# Mutating a nanobody against a GIY-YIG domain-containing protein

The target, a GIY-YIG domain-containing protein: MYYLYVLKCADGTLYTGITMDLKKRVMEHNTSNVLGARYTRSRRPVYLVYSKEAGDESAAKSEEYRFKQLSRAAKLALLKLKK

The starting nanobody, numbered sequentially like the target: QVQLQESGGGLVQPGGSLRLSCAASGSIGDIINMGWYRQTPGNQRELVATINSFGGADYADSLKGRFTISRENAENTVYLQMNSLKPEDTAIYYCKYLTQDERGIVEIYWGQGTQVTVSS

The two are predicted to dock like this:
């Protein structure tokens, strides 16, 4: 099972990815300079703000691509992150 | 120590209704989402519904609007209202909480499960 997930970075930007293991992946983003991502490494700490089951890897990549095409405002509205 | 406790399962006739609840005890951190899953013998757990911290809900397509997930904003409790129950809804229902503490550590908690049986 793949998850689509969204992180909120320290600079307020969003990072979107897919993973089979949410706990491990968030830890890698915050702590690993090898397994993390360059984008989030410079913007730590990052926090998980959304996840969704996305099915197999192909389905998850399609969801990831569609989500990444959205503007920031559209992403925030879709994620319902307003308080 | 976090524990999830499901309740509301049982035996019901076809066409009937049940309301499941799941309450968290202990220090659970910030809740990213909560959800309900179900499992029949010999099959993998399947998603029923999830609800995020703002009340946004997602449902499995096969449920056709018969089930409603909800939460109490001031409580660590999630509900599943199940209407128009059918024999194929017979399963063990599990609640799941996805959480993150102030350090950014993500945790996934599962309940022990509650049996729902739909038969005459």
């Amino acid at each position: 099972m793949y998850y689509l997930y969204v992180l909120k970075c320290a600079d307020g930007t969003l990072y979107t990815g897919i993973t089979m293991d949410l706990k491990k992946r968030v830890m890698e983003h915050n702590t690993s300079n090898v397994l993390g991502a360059r984008y989030t490494r410079s913007r730590r700490p990052v926090y998980l703000v959304y996840s969704k089951e996305a099915g197999d890897e192909s389905a998850a990549k399609s969801e990831e691509y569609r989500f990444k095409q959205l503007s920031r405002a559209a992403k925030l509205a879709l994620l319902k992150l307003k308080k | 120590q976090v524990q999830l406790q499901e309740s509301g399962g049982g035996l019901v006739q076809p066409g009937g209704s049940l309301r499941l609840s799941c309450a968290a005890s202990g220090s659970i951190g910030d809740i990213i989402n909560m959800g309900w899953y179900r499992q029949t013998p010999g099959n993998q757990r399947e998603l029923v519904a999830t609800i995020n911290s703002f009340g946004g809900a997602d449902y499995a397509d096969s449920l056709k609007g018969r089930f409603t997930i909800s939460r109490e904003n001031a409580e660590n409790t999630v509900y599943l209202q199940m209407n128009s129950l059918k024999p194929e809804d017979t399963a063990i229902y599990y609640c799941k909480y996805l959480t993150q503490d102030e350090r950014g550590i993500v945790e996934i908690y599962w309940g022990q499960g509650t049996q729902v049986t739909v038969s005459s």

All structures and effects on binding described here are computed predictions, not measurements.

1. Is the E102D/R103W mutant predicted to bind worse than its parent, the starting nanobody? Yes, worse. In the parent's CDR3, the E102 backbone hydrogen-bonds to target Y47, which R103 only grazes. The mutant cannot be placed reliably, so neither mutation can be singled out. The parent stays.

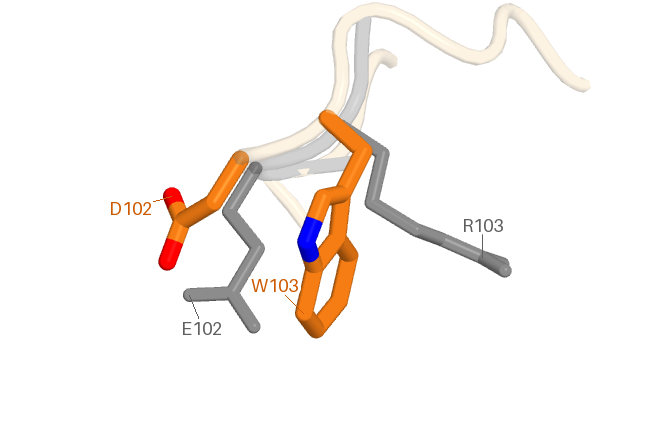
E102D and R103W, with old side chains gray and new ones orange; target residues, blue elsewhere, are too distant to draw. The close-ups each come from a single predicted structure, whose polar contacts are dashed; the text follows the consensus of the predictions, so the two can differ.

2. Does N52A/A57E/V106M favour binding or disfavour it in the model? It strongly disfavours it, leaving no dependable pose. The parent's N52 and A57, in CDR2, make no lasting contact, whereas V106, in CDR3, rests against target K23, V26 and L48. That makes V106M a suspect, though not an isolated one.

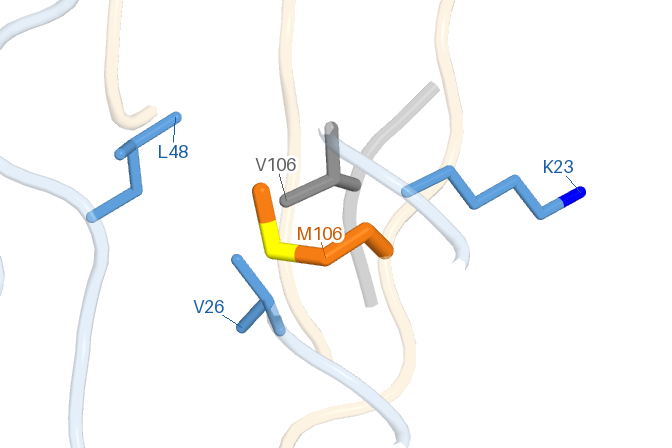
V106M beside target K23, V26 and L48.

3. How should V106D rank against the parent in predicted binding? Far below it. The binding arrangement becomes uncertain. Aspartate probably pays heavily to shed water against the nonpolar target V26 and L48, even with the target's positive K23 nearby.

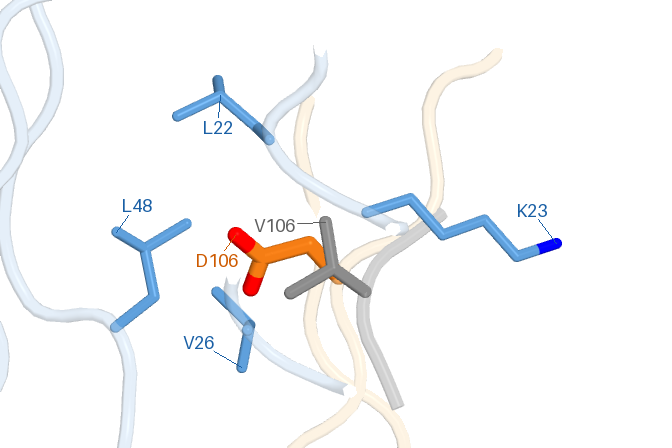
V106D laid onto the parent's pose, near target L22, K23, V26 and L48.

4. Does the V106I mutant gain or lose predicted affinity? Neither; affinity is about conserved. Isoleucine, branched and hydrophobic like valine, keeps the contacts with target K23, V26 and L48. Its extra carbon seems to fit without adding anything, so valine stays.

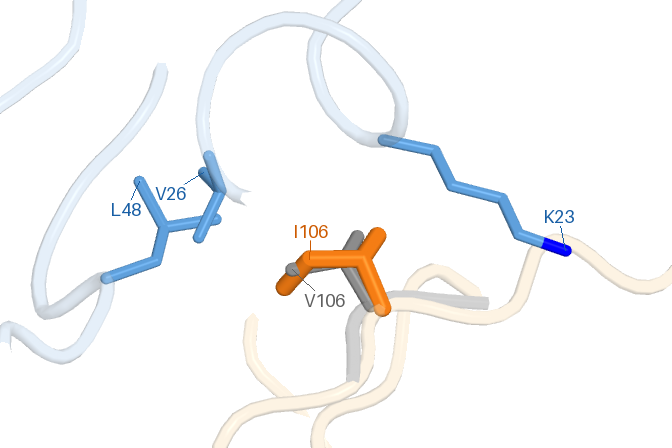
V106I against target K23, V26 and L48.

5. Is a colleague right to expect F54N/I105V to bind more poorly than the parent? No, it is predicted to bind more strongly. In CDR2, F54 lies against target K80, L81 and K82. Asparagine keeps the K80 contact and hydrogen-bonds to the backbone of target L79, so a smaller, polar residue may suit this loop better. Binder position 105 makes no stable contact either way, but an indirect contribution is possible. This mutant becomes the parent.

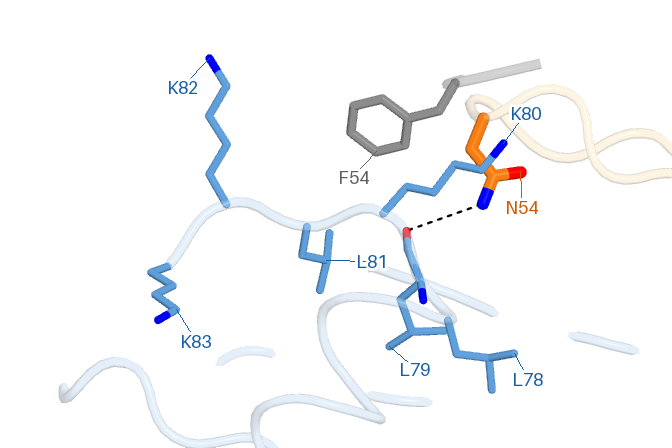
F54N beside target residues L78 to K83.

6. What would you expect L98K/E107D to do to the strength of binding? Probably weaken it greatly, as no convincing complex emerges. In the parent's CDR3, L98 contacts target L22 and E107 forms a salt bridge with target K23. Aspartate preserves the negative charge, whereas lysine brings charge to a hydrophobic contact, making L98K the likelier cause.

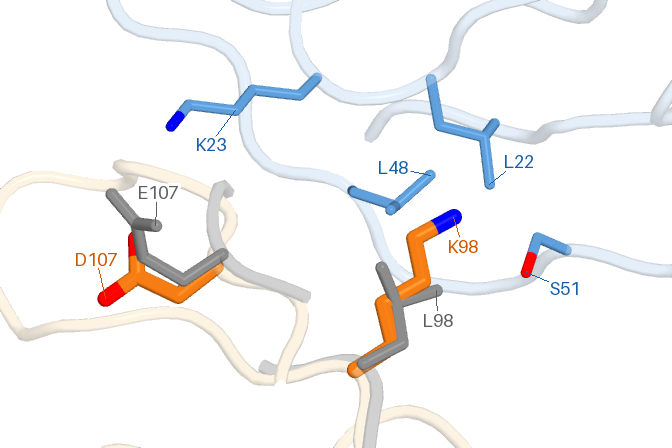
L98K and E107D laid onto the parent's pose, near target L22, K23, L48 and S51.

7. Is the L98Y mutant predicted to bind worse? Yes, worse. Tyrosine still meets target L22, but contacts shift elsewhere. Binder N33 loses its hydrogen bond to target S51, while binder N52 gains one to that residue's backbone. Binder N54 and D58 also pick up target L79 and K52, respectively. The larger ring may nudge the nanobody into a poorer fit, and leucine stays.

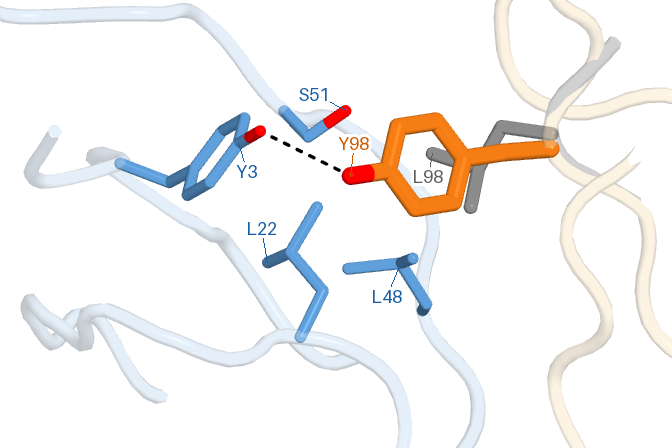
L98Y among target Y3, L22, L48 and S51.

8. Does N52K favour or disfavour predicted binding? It disfavours it severely. In this parent, N52 sits against target Y50, and with lysine the model finds no trustworthy placement. A long, positive side chain may be hard to accommodate there.

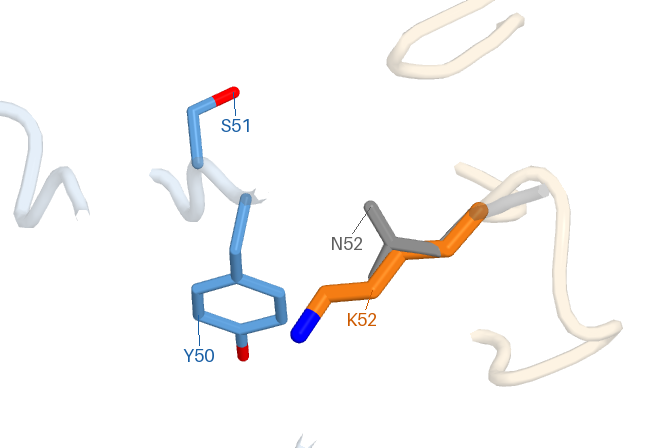
N52K laid onto the parent's pose, near target Y50 and S51.

9. Where should E107D alone rank in predicted binding? Level with the parent, which stays. The shorter acid still forms the salt bridge with target K23, and binder L98 adds a contact with target L48. This supports blaming L98K for the sixth mutant's result.

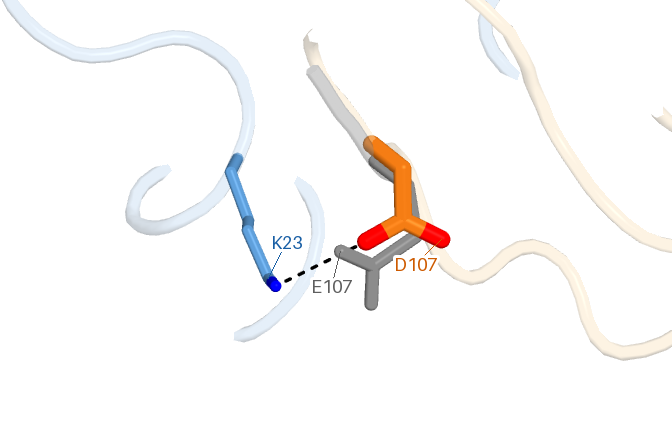
E107D beside target K23.

10. Does the N54F/E102Y mutant gain or lose modelled affinity? It loses affinity. Phenylalanine touches target K80 and L81 but gives up the hydrogen bond to the target L79 backbone, while Y102 retains the backbone bond to target Y47. New contacts, from binder N33 to the target S51 backbone and binder D58 to target K52, do not compensate. The lost bond is a plausible cause, though E102Y may contribute.

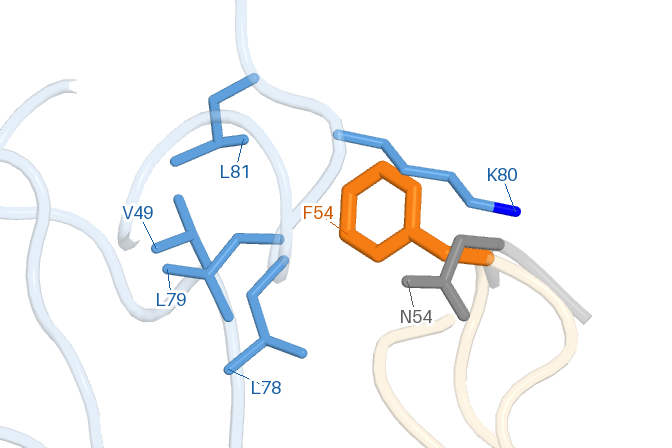
N54F near target V49 and L78 to L81.

11. A colleague expects G104P to bind more poorly than the parent; does the prediction agree? No, it favours the mutant. This CDR3 glycine merely brushes target V26, N30 and Y47, whereas proline settles against N30 and Y47. Binder L98 also gains contact with target L48. The ring probably adds useful surface while stiffening the loop. This mutant becomes the parent.

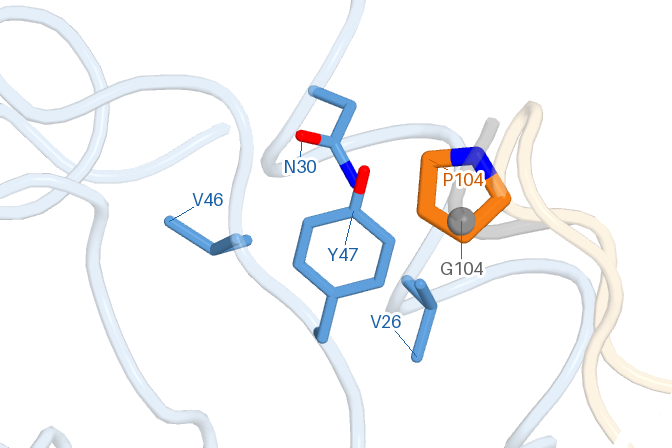
G104P beside target V26, N30, V46 and Y47.

12. What is N54F/G56I/P104A expected to do to binding? Probably weaken it. In CDR2, I56 reaches target K80, where glycine had no lasting contact. F54 also touches K80, but lacks the hydrogen bonds N54 now makes to the target L79 and K80 backbone. A104 keeps target Y47 and loses N30. Either loss could matter, and the effect of G56I cannot be separated.

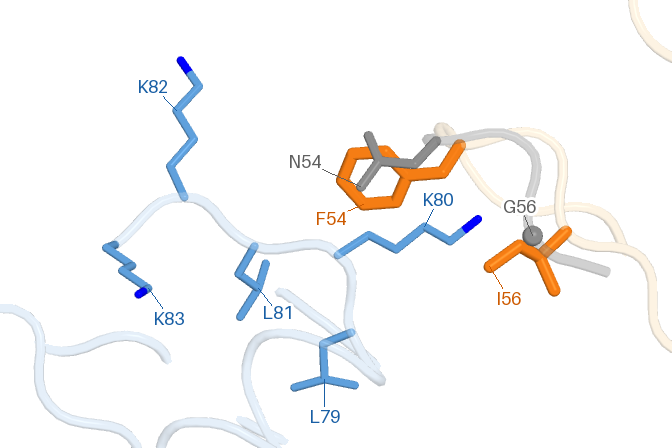
N54F and G56I beside target L79 to K83.

13. Is the E102K mutant predicted to bind worse? No, about equally. Binder position 102 bonds to target Y47 through its backbone, which presumably explains why reversing the side chain's charge matters so little. The parent stays.

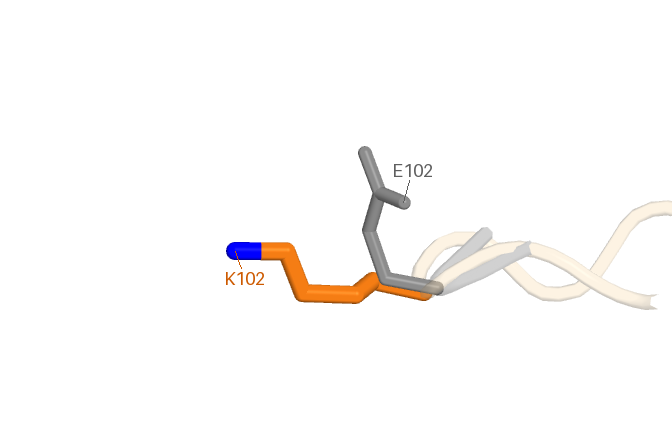
E102K, with no target residue near enough to draw.

14. Does P104V favour or disfavour computed binding? It disfavours it. Like alanine, valine keeps the contact with target Y47 but loses N30. Nonpolar bulk alone seems insufficient, pointing to proline's shape or its restraint on the backbone. Proline stays.

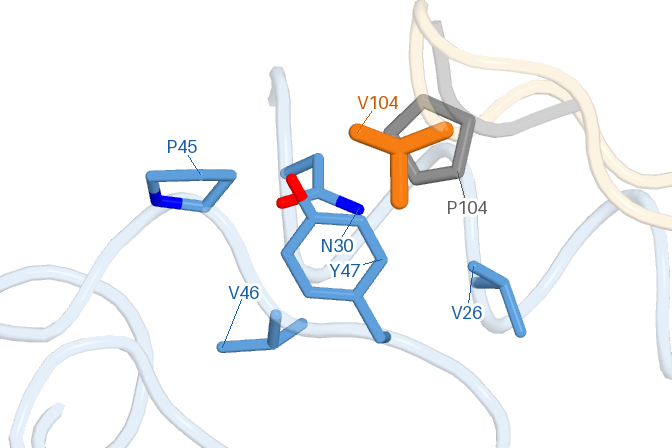
P104V near target V26, N30, P45, V46 and Y47.

15. How should N54G/G56L/E107D rank against the parent in predicted binding? Above it. G54 gives up asparagine's hydrogen bonds and only skims target K80, but L56 now lies against target L79 and K80, and binder N52 bonds to the L79 backbone. D107 keeps the salt bridge to target K23, with less packing. Since E107D was neutral in an earlier parent, the gain probably comes from the CDR2 pair, with glycine perhaps making room for its neighbours. This mutant becomes the parent.

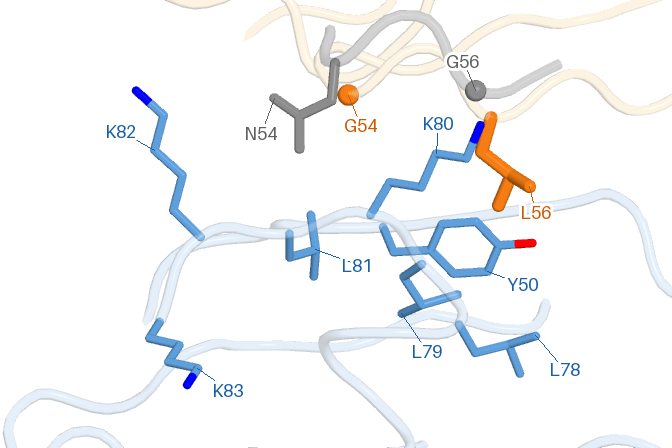
N54G and G56L beside target Y50 and L78 to K83.

16. Does the V106Y mutant gain or lose predicted affinity? It loses a great deal, and its position on the target is unresolved. Tyrosine is probably too large for the space by target K23, V26 and L48 that accepts valine or isoleucine. The parent stays.

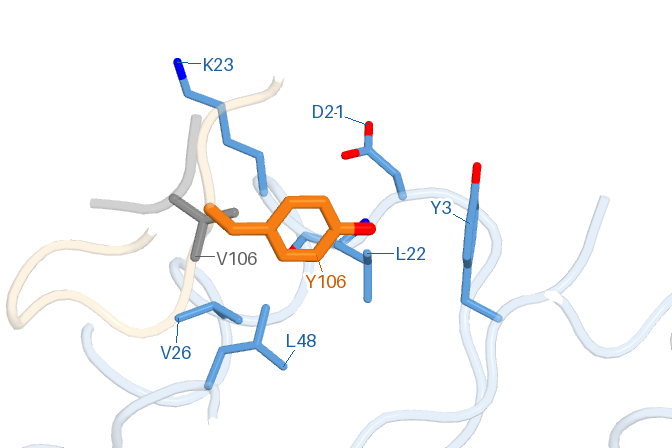
V106Y laid onto the parent's pose, near target L22, K23, V26 and L48.

The best design carries F54G, G56L, G104P, I105V and E107D, and is predicted to bind far better than the starting nanobody, with a confidently modelled interface: QVQLQESGGGLVQPGGSLRLSCAASGSIGDIINMGWYRQTPGNQRELVATINSGGLADYADSLKGRFTISRENAENTVYLQMNSLKPEDTAIYYCKYLTQDERPVVDIYWGQGTQVTVSS

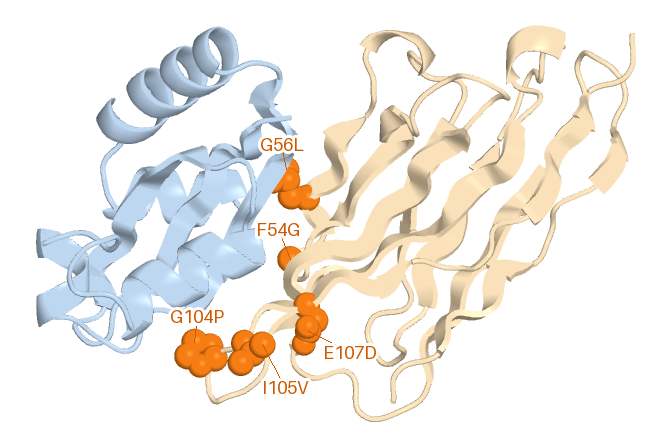
The final complex, with the target pale blue, the nanobody pale orange and the changed side chains as orange spheres.

For this target, the predictions favour a compact, largely hydrophobic CDR3 contact surface: leucine at binder position 98 against target L22, proline at 104 against target N30 and Y47, and valine or isoleucine at 106 against target K23, V26 and L48. Either acid at binder position 107 pairs with target K23. Position 102 contributes through its backbone and accepts glutamate or lysine.

In CDR2, the predictions favour a hydrogen bond to the target L79 backbone, from N54 or, in the best design, from N52 accompanied by G54 and a leucine at 56 that covers target L79 and K80. Further contacts come from positions never mutated, whose preferences are untested: binder I32 on target L48, binder Q100 on target Y47 and L48, and framework Y37 and L47 on target E53.

The predictions argue against aspartate or tyrosine at binder position 106, tyrosine and probably lysine at 98, lysine at 52, and replacing proline at 104. Phenylalanine at 54 also looks unfavourable, although it is never tested alone.